Student: The target is a hydrolase from Rhodospirillales.

Target sequence: MLAMLLIFDCDGVLVDSEMIASRVLAGQLSAAGYPVTARQCRERFTGKWMTDVVNMVRAEGVDVPDDFIEVLKVKDREAFARELKPMPGVLEMVRELRHDRCVASSGPIVKMETTLGVTGLLPYFRPHLFSAAMVRRGKPEPDLFLHAANAMGREPRDCLVIEDSTAGITAARRAGMRVLGFAGASHAREVAGYQGMLMDAGAECVFDDMMRLPDLIKGV

Starting minibinder: MLENMTKEERLEKFLEMYKELVKTYKNAKKFIKDDYKESGKKDKEEFERKLKELREEYEDGIAILYLYYTGEIFIKSNREEVAKKLGLKLD

Computed backbone of the complex, before any changes:
């Protein structure tokens, strides 16, 4: 089992970031005249570029200000600096973890390093951070996870992915890797059927308490 | 954790993270440039977009780290002078 490489997603697995980002976006869109909740933002806009989001909202007849994205960036920076936390239990878990590990995220590499830095997680993963910017195709394509495994000198069969999203679970399965679904992020806890959704995408099992990961690895 | 640190200790932590962020930014920029050359320079617009996005993420990262460690907002108009005093490179 110590020969297994653990490949962690970042947002929604290591850092509890999705609620912060979606709350800020929802507040700014609502202020611009597009009433929307943070959950609706996650449902409608996850994975889309912000220029596309603005275009979508304008197509519905909302007069989104020209400086919307600039103002949003400032609000995001302030919210992340003040509120971003490591996922509950993850610092405790990773301090005792003996497996080789890395992080593979759809997010930009610099953002990942920043968020892992302010949450205290970075020393446990540096220098093994991998971003979709390093590959041609992002999740749900297997490219990112295959890149991470290759960089770490491991075969897909010797990798275990920890993911909170159906796109990420699909990517892991397409890479020929085993995958555990994590449903403990604050945004996931608000969604009925979230665990079933991750199982249907191909997760070997789903858990919602990061402190259980070491025992789950033994059973895998 | 920051609560138990002096202003100088907090600034030293920011500088540690800044140096790592600069290294990460430079490596990512090199990767984007190399990928463009290997493609035969087929899509200049996409290449320039990727570089712009990387620069924006880098500037965002610096601003977040600075605000987190020092409690102060990092704005370009006054921060280039401060960065020089602290030995920071903003690019």
């Amino acid at each position: 089992m110590l020969a297994m490489l653990l490949i962690f997603d970042c947002d929604g697995v290591l850092v509890d970031s999705e609620m912060i980002a979606s709350r800020v976006l929802a507040g700014q869109l609502s202020a611009a005249g597009y009433p929307v909740t943070a959950r609706q933002c996650r449902e409608r806009f996850t994975g889309k570029w912000m220029t596309d989001v603005v275009n979508m909202v304008r197509a519905e007849g909302v007069d989104v200000p020209d400086d919307f994205i600039e103002v949003l960036k400032v609000k995001d920076r302030e919210a992340f600096a003040r509120e971003l936390k490591p996922m509950p239990g993850v610092l405790e878990m990773v301090r005792e973890l003996r497996h080789d590990r890395c992080v593979a995220s759809s997010g930009p590499i610099v953002k990942m390093e920043t968020t892992l830095g302010v949450t205290g997680l970075l020393p446990y993963f540096r220098p093994h951070l991998f971003s979709a910017a390093m590959v041609r195709r992002g999740k749900p394509e297997p490219d990112l996870f295959l890149h991470a495994a290759n960089a770490m000198g491991r075969e897909p069969r010797d990798c275990l992915v920890i993911e909170d999203s159906t796109a990420g679970i699909t990517a892991a399965r397409r890479a020929g890797m085993r995958v555990l679904g994590f449903a403990g992020a604050s945004h996931a806890r608000e969604v009925a059927g979230y665990q079933g959704m991750l199982m249907d995408a191909g997760a070997e099992c789903v858990f919602d308490d990061m402190m259980r990961l070491p025992d789950l690895i033994k059973g895998v | 954790m920051l609560e138990n640190m002096t202003k100088e200790e907090r600034l030293e932590k920011f500088l540690e993270m800044y140096k790592e962020l600069v290294k990460t930014y430079k490596n990512a920029k090199k990767f984007i440039k190399d990928d463009y050359k290997e493609s035969g320079k087929k899509d200049k617009e996409e290449f320039e977009r990727k570089l712009k996005e990387l620069r924006e993420e880098y500037e965002d990262g610096i601003a977040i780290l600075y605000l987190y460690y020092t409690g102060e907002i990092f704005i370009k108009s006054n921060r280039e002078e401060v960065a020089k005093k602290l030995g920071l490179k903003l690019d």

Tutor: All structures and binding outcomes here are computed predictions, not experimental measurements.

Student: True or false: F31L+E53Q is predicted to cost the binder some binding.

Tutor: True, so the starting design remains the reference. Binder F31 rests against target M134, a contact the smaller leucine does not hold. Position 53 only grazes target W49 either way. The lost aromatic contact is a plausible cause, though this step cannot separate the substitutions.

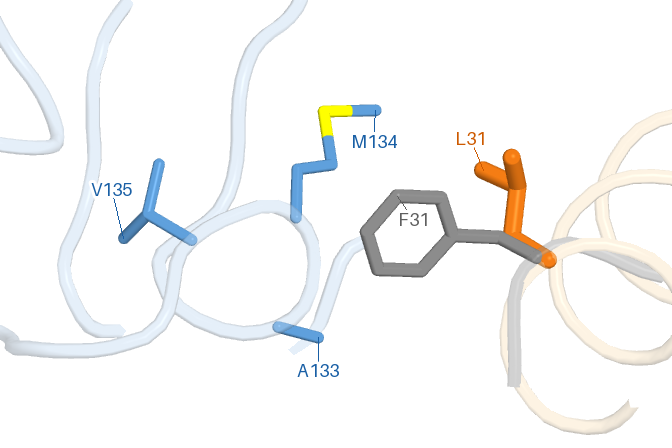
F31L beside target A133, M134 and V135, with the old side chain gray, the new one orange and target residues blue. Dashes in these pictures mark polar contacts in a single prediction; only those that persist from model to model count as bonds in the text.

Student: Does L88I impair predicted binding?

Tutor: No, it is left about intact, and the reference stands. Neither side chain has a lasting target contact from this binder loop, which may explain the tolerance.

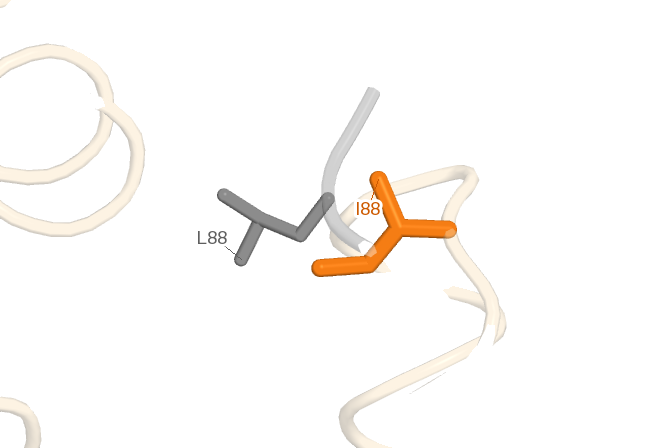
L88I, with no target residue near enough to draw.

Student: How does E56D+D60Q alter the modelled interaction?

Tutor: It is greatly enhanced, making this the new reference. Both positions lie in the binder's second helix. The shorter D56 keeps the salt bridge to target K73. Position 60 gives up its salt bridge to target R77, but glutamine lies against K73 and R77 and hydrogen-bonds to the K73 backbone. Binder L54 also meets target V110. The fit may be closer, but neither substitution can take the credit alone.

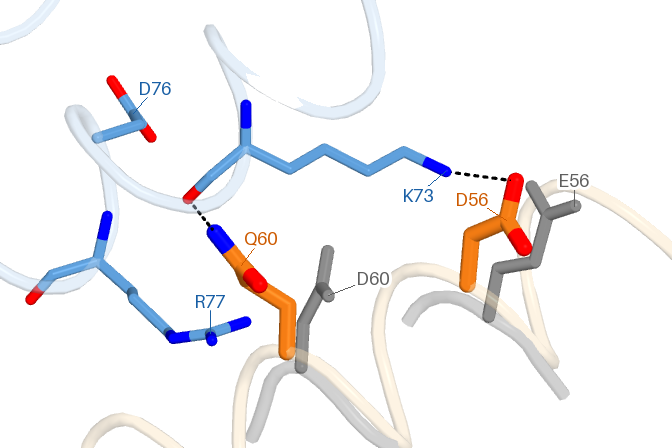
E56D+D60Q near target K73, D76 and R77.

Student: Is predicted complex formation favoured or disfavoured by L67E?

Tutor: Disfavoured, so we keep leucine. Like leucine, glutamate sits against target E78 and A81, and it adds a salt bridge to target R82. Placing an acid beside E78 may cost more than the bridge repays in this design.

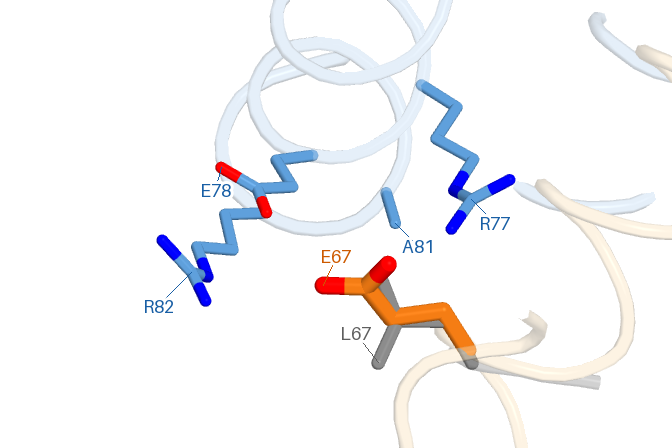
L67E among target R77, E78, A81 and R82.

Student: Is E53Q alone a predicted improvement or regression against the reference?

Tutor: Neither; it performs on par and is not kept. Both side chains lie against target W49 and P108, so the charge seems dispensable. That points toward F31L as the problem in the first step, although the reference has since changed.

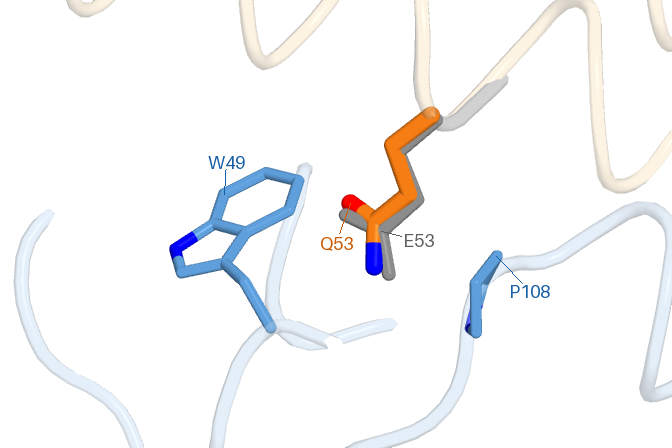
E53Q beside target W49 and P108.

Student: Which label fits the prediction for T24G+E57D: beneficial, detrimental or neutral?

Tutor: Detrimental, and the pair is dropped. In the binder's first helix, T24 touches target I109 and hydrogen-bonds to target E113. Glycine loses that bond and can also loosen a helix. The shorter D57 still reaches target P108 but no longer K111. Either loss could matter.

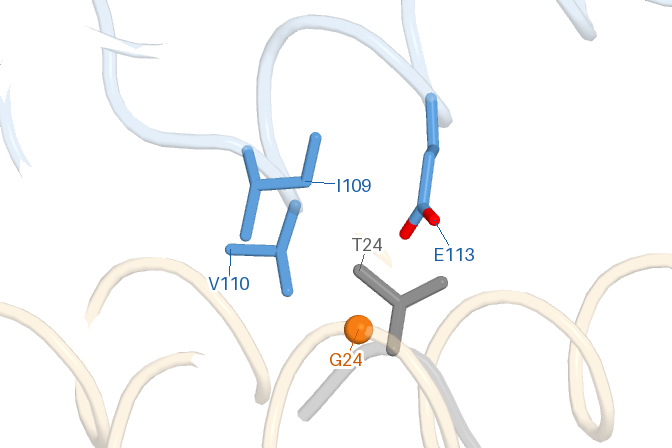
T24G near target I109, V110 and E113.

Student: True or false: T24S would cost the binder some predicted binding.

Tutor: False; it gains, and becomes the reference. Serine keeps the hydrogen bond to target E113 while shedding threonine's packing against I109 and E113. Binder Y58 now meets target V110. I infer that the hydroxyl is the useful part, and that losing the methyl lets the helices settle better.

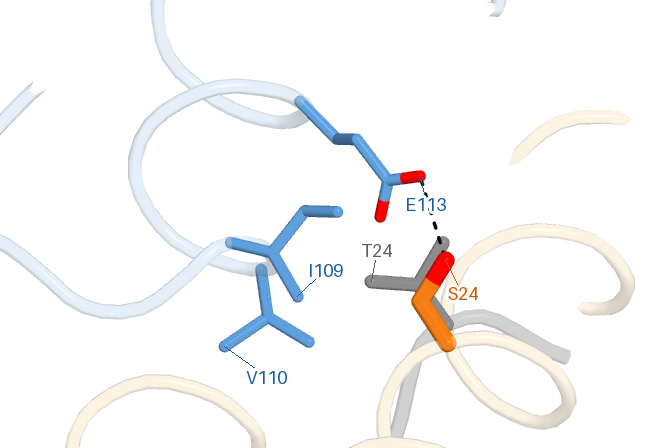
T24S near target I109, V110 and E113.

Student: Does E57G+L67E impair binding in the model?

Tutor: Yes, severely, so the reference stays. Glycine abandons the contacts of binder E57 with target P108 and K111. E67 lies against target E78 and A81, this time without a bridge to R82. Binder Q60 also loses its hold on target R77, and binder E20 its salt bridge to target R126. The damage appears to spread beyond the substituted sites.

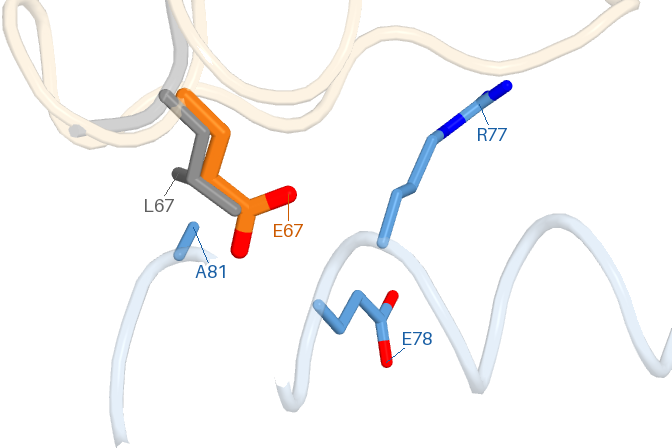
L67E beside target R77, E78 and A81.

Student: What does S24V+E53N do to the predicted interaction?

Tutor: It diminishes it, and neither is kept. Valine nestles against target I109, V110 and E113 but cannot hydrogen-bond to E113. N53 keeps target W49 and loses P108. This fits a preference for a hydroxyl at binder position 24, though E53N may contribute.

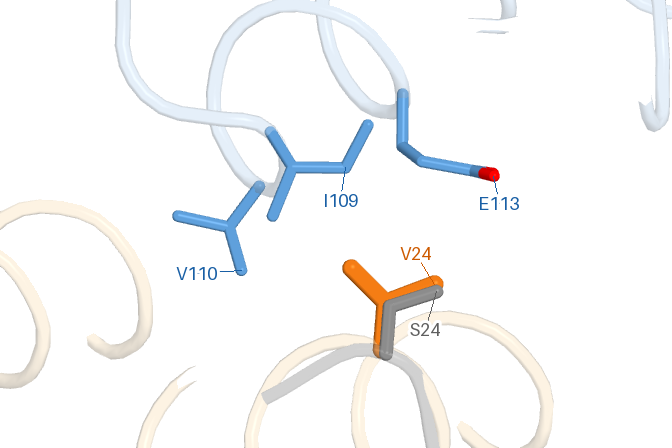
S24V against target I109, V110 and E113.

Student: Does the model favour or disfavour complex formation with I73V+F74P?

Tutor: Neither; formation is about the same, and the reference holds. In this binder loop, position 73 stays clear of the target. P74 gains a contact with target R77, with no evident benefit.

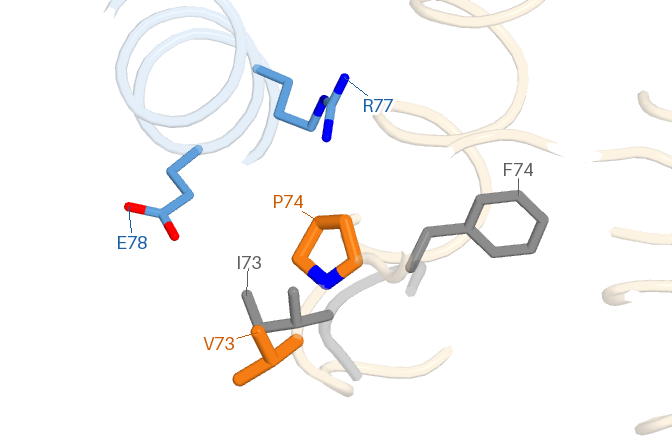
I73V+F74P near target R77 and E78.

Student: For predicted binding, is E57G+Q60D+L67E+F74M an improvement or a regression?

Tutor: An improvement, and all four enter the reference. G57 again loses target P108 and K111, but D60 restores the salt bridge to target R77, and E67 forms one with target R82. M74 has no steady target contact. Elsewhere, binder K50 reaches target A133 and hydrogen-bonds to the V135 backbone, while binder I75 meets target V74.

Student: Yet E57G+L67E fares so badly by itself.

Tutor: Yes, so context matters. Pairing both target arginines with acids may help, as may the new backbone contact, but no single substitution is shown to be responsible.

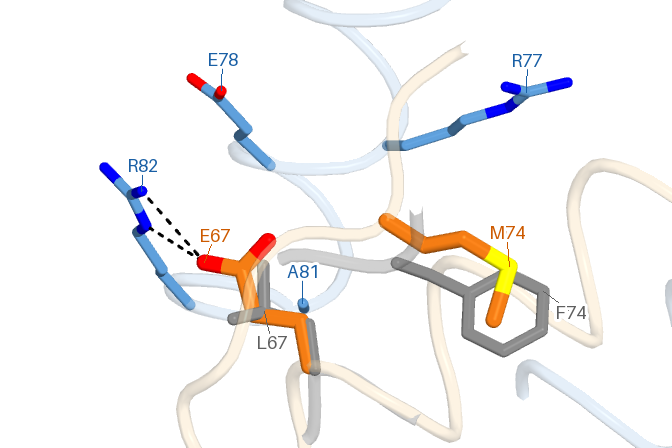
L67E and F74M near target R77, E78, A81 and R82.

Student: Is E20Q+K52R predicted to be beneficial, detrimental or neutral?

Tutor: Neutral, and it is not carried forward. Binder position 20 only brushes target E113 and R126, with or without its charge. Arginine at 52 lies against target W49 as lysine does.

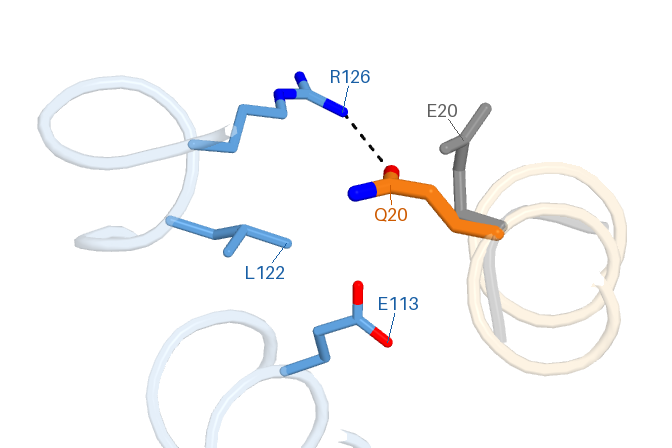
E20Q near target E113, L122 and R126.

Student: True or false: K50Q+G57A is expected to cost the binder some binding.

Tutor: True, and heavily, so the reference is unchanged. The model cannot place this variant reliably, leaving its contacts unknown. In the reference, binder K50 hydrogen-bonds to the backbone of target A133 and V135, which the shorter, uncharged glutamine may fail to do. Alanine might crowd target V110, but position 57 holds larger residues in earlier designs, so this is uncertain.

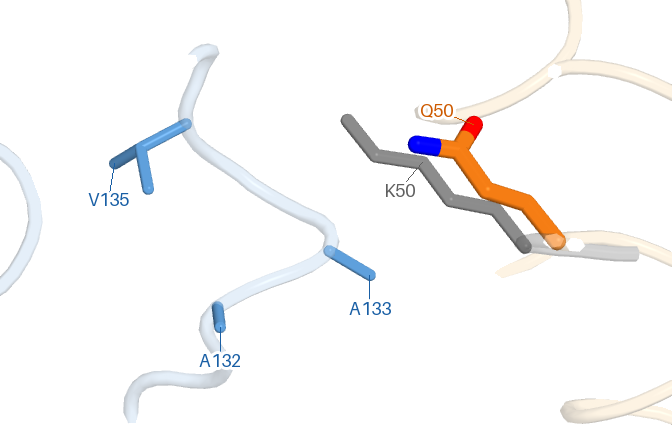
K50Q laid onto the reference pose, near target A132, A133 and V135.

Student: Does E20I+L54N impair computed binding?

Tutor: No, it improves it, giving a new reference. I20 packs against target E113 and R126, which glutamate only skims. Even charged residues have nonpolar stems that isoleucine can lean on. Meanwhile N54 gives up most of leucine's contact with target V110. The new packing is a tempting explanation, but the two substitutions are not tested apart.

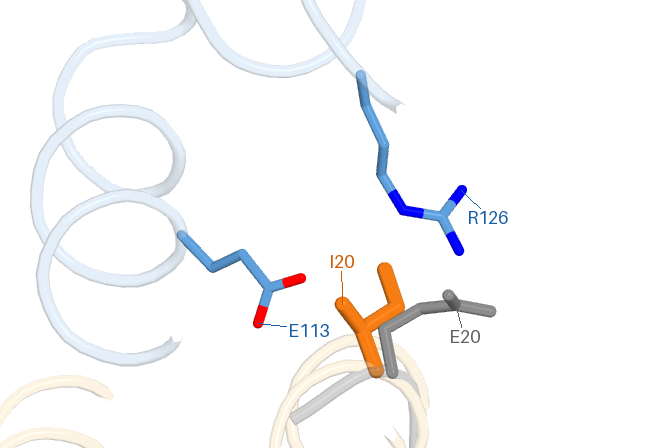
E20I beside target E113 and R126.

Student: How does K50L+I64Y change the modelled interaction?

Tutor: It is sharply diminished, so both are discarded. L50 still touches target A133 but cannot make lysine's bonds to the backbone. Y64 keeps isoleucine's contacts with target R77, F80, A81 and T114, adding V118 and a hydrogen bond to the F80 backbone. However, the salt bridges from binder D60 to target R77 and binder E67 to target R82 vanish, with E67 turning to R77. The bulky ring may displace its neighbours, or losing lysine may be enough.

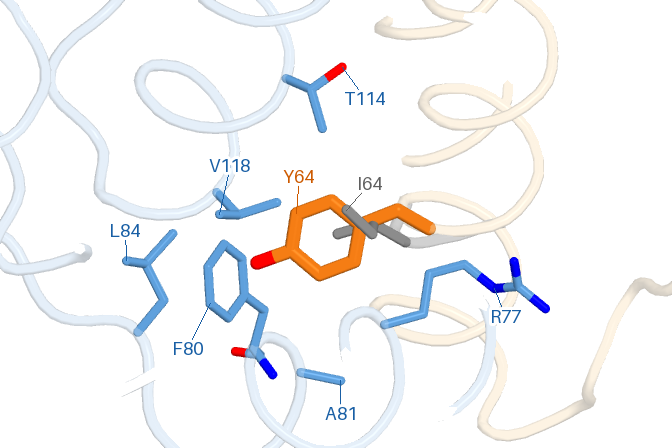
I64Y among target R77, F80, A81, L84, T114 and V118.

Student: Is predicted complex formation favoured or disfavoured by G61S+I64K?

Tutor: Strongly disfavoured, and the reference stays. No reliable pose emerges, so I can only reason from the old contacts. Lysine would put a positive charge into isoleucine's largely nonpolar site, next to target R77. Serine adds bulk where binder G61 just reaches target T114. Either could disturb the fit.

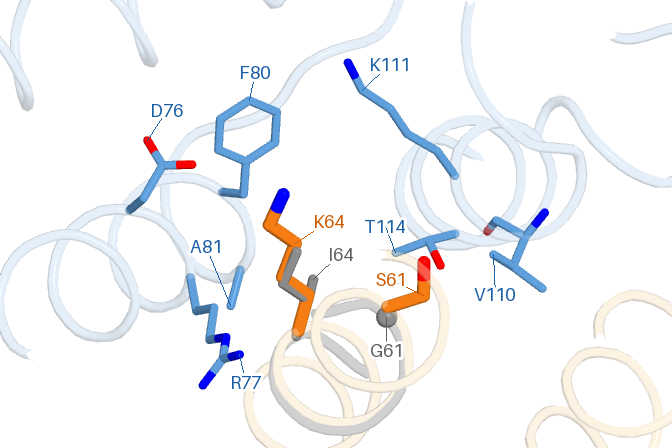
G61S+I64K laid onto the reference pose, near target R77, F80, A81 and T114.

Student: Is E67R an improvement or a regression in predicted binding?

Tutor: Neither; it is on par, so E67 stays. Arginine keeps the packing against target E78 and A81 and trades the salt bridge with R82 for one with E78. The target offers a partner for either charge here.

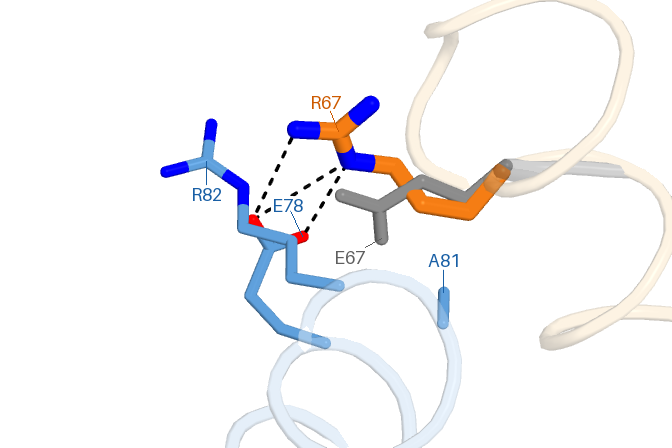
E67R beside target E78, A81 and R82.

Student: Which design is best overall?

Tutor: The reference reached with E20I+L54N. It carries E20I+T24S+L54N+E56D+E57G+L67E+F74M, with position 60 back at aspartate. Its predicted binding is far better than the start's, and its interface is modelled with confidence.

Final sequence: MLENMTKEERLEKFLEMYKILVKSYKNAKKFIKDDYKESGKKDKEEFERKLKENRDGYEDGIAILYEYYTGEIMIKSNREEVAKKLGLKLD

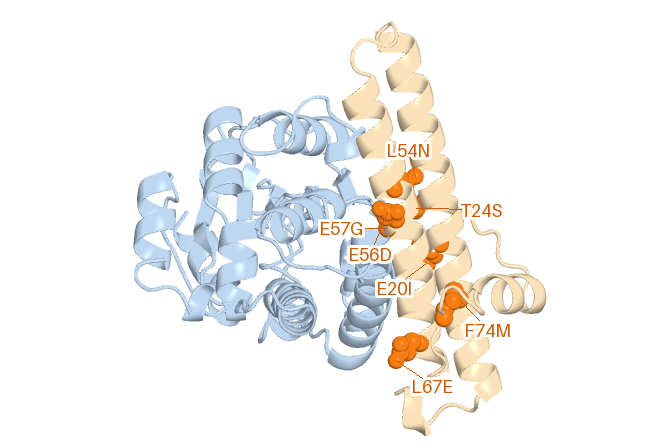
The whole final complex, with the target pale blue, the binder pale orange and side chains that differ from the start as orange spheres.

Student: So what does this target want from a binder?

Tutor: On the binder's first helix, the predictions favour a small hydroxyl at 24, bonded to target E113. Around it sit nonpolar side chains: M17 on target L122, I20 on target E113 and R126, L21 on target V110, and F31 on target M134.

On the second helix, they favour lysine at 50 to reach the target backbone at A133 and V135, and isoleucine at 64 for the site formed by target R77, F80, A81 and T114. Binder Y68 holds target V118, though it is never varied. Position 60 suits a polar partner for target R77, with aspartate or glutamine each working in its own context. Position 67 takes either charge in the final design, although glutamate loses to leucine in an earlier one. Binder loop positions 73, 74 and 88 appear tolerant.

The predictions argue against removing the hydroxyl at 24, shrinking F31, replacing K50, or putting a bulky or charged residue at 64, though each warning rests on paired substitutions. They also caution that a new salt bridge or hydrogen bond need not help, so each substitution is best judged together with its neighbours.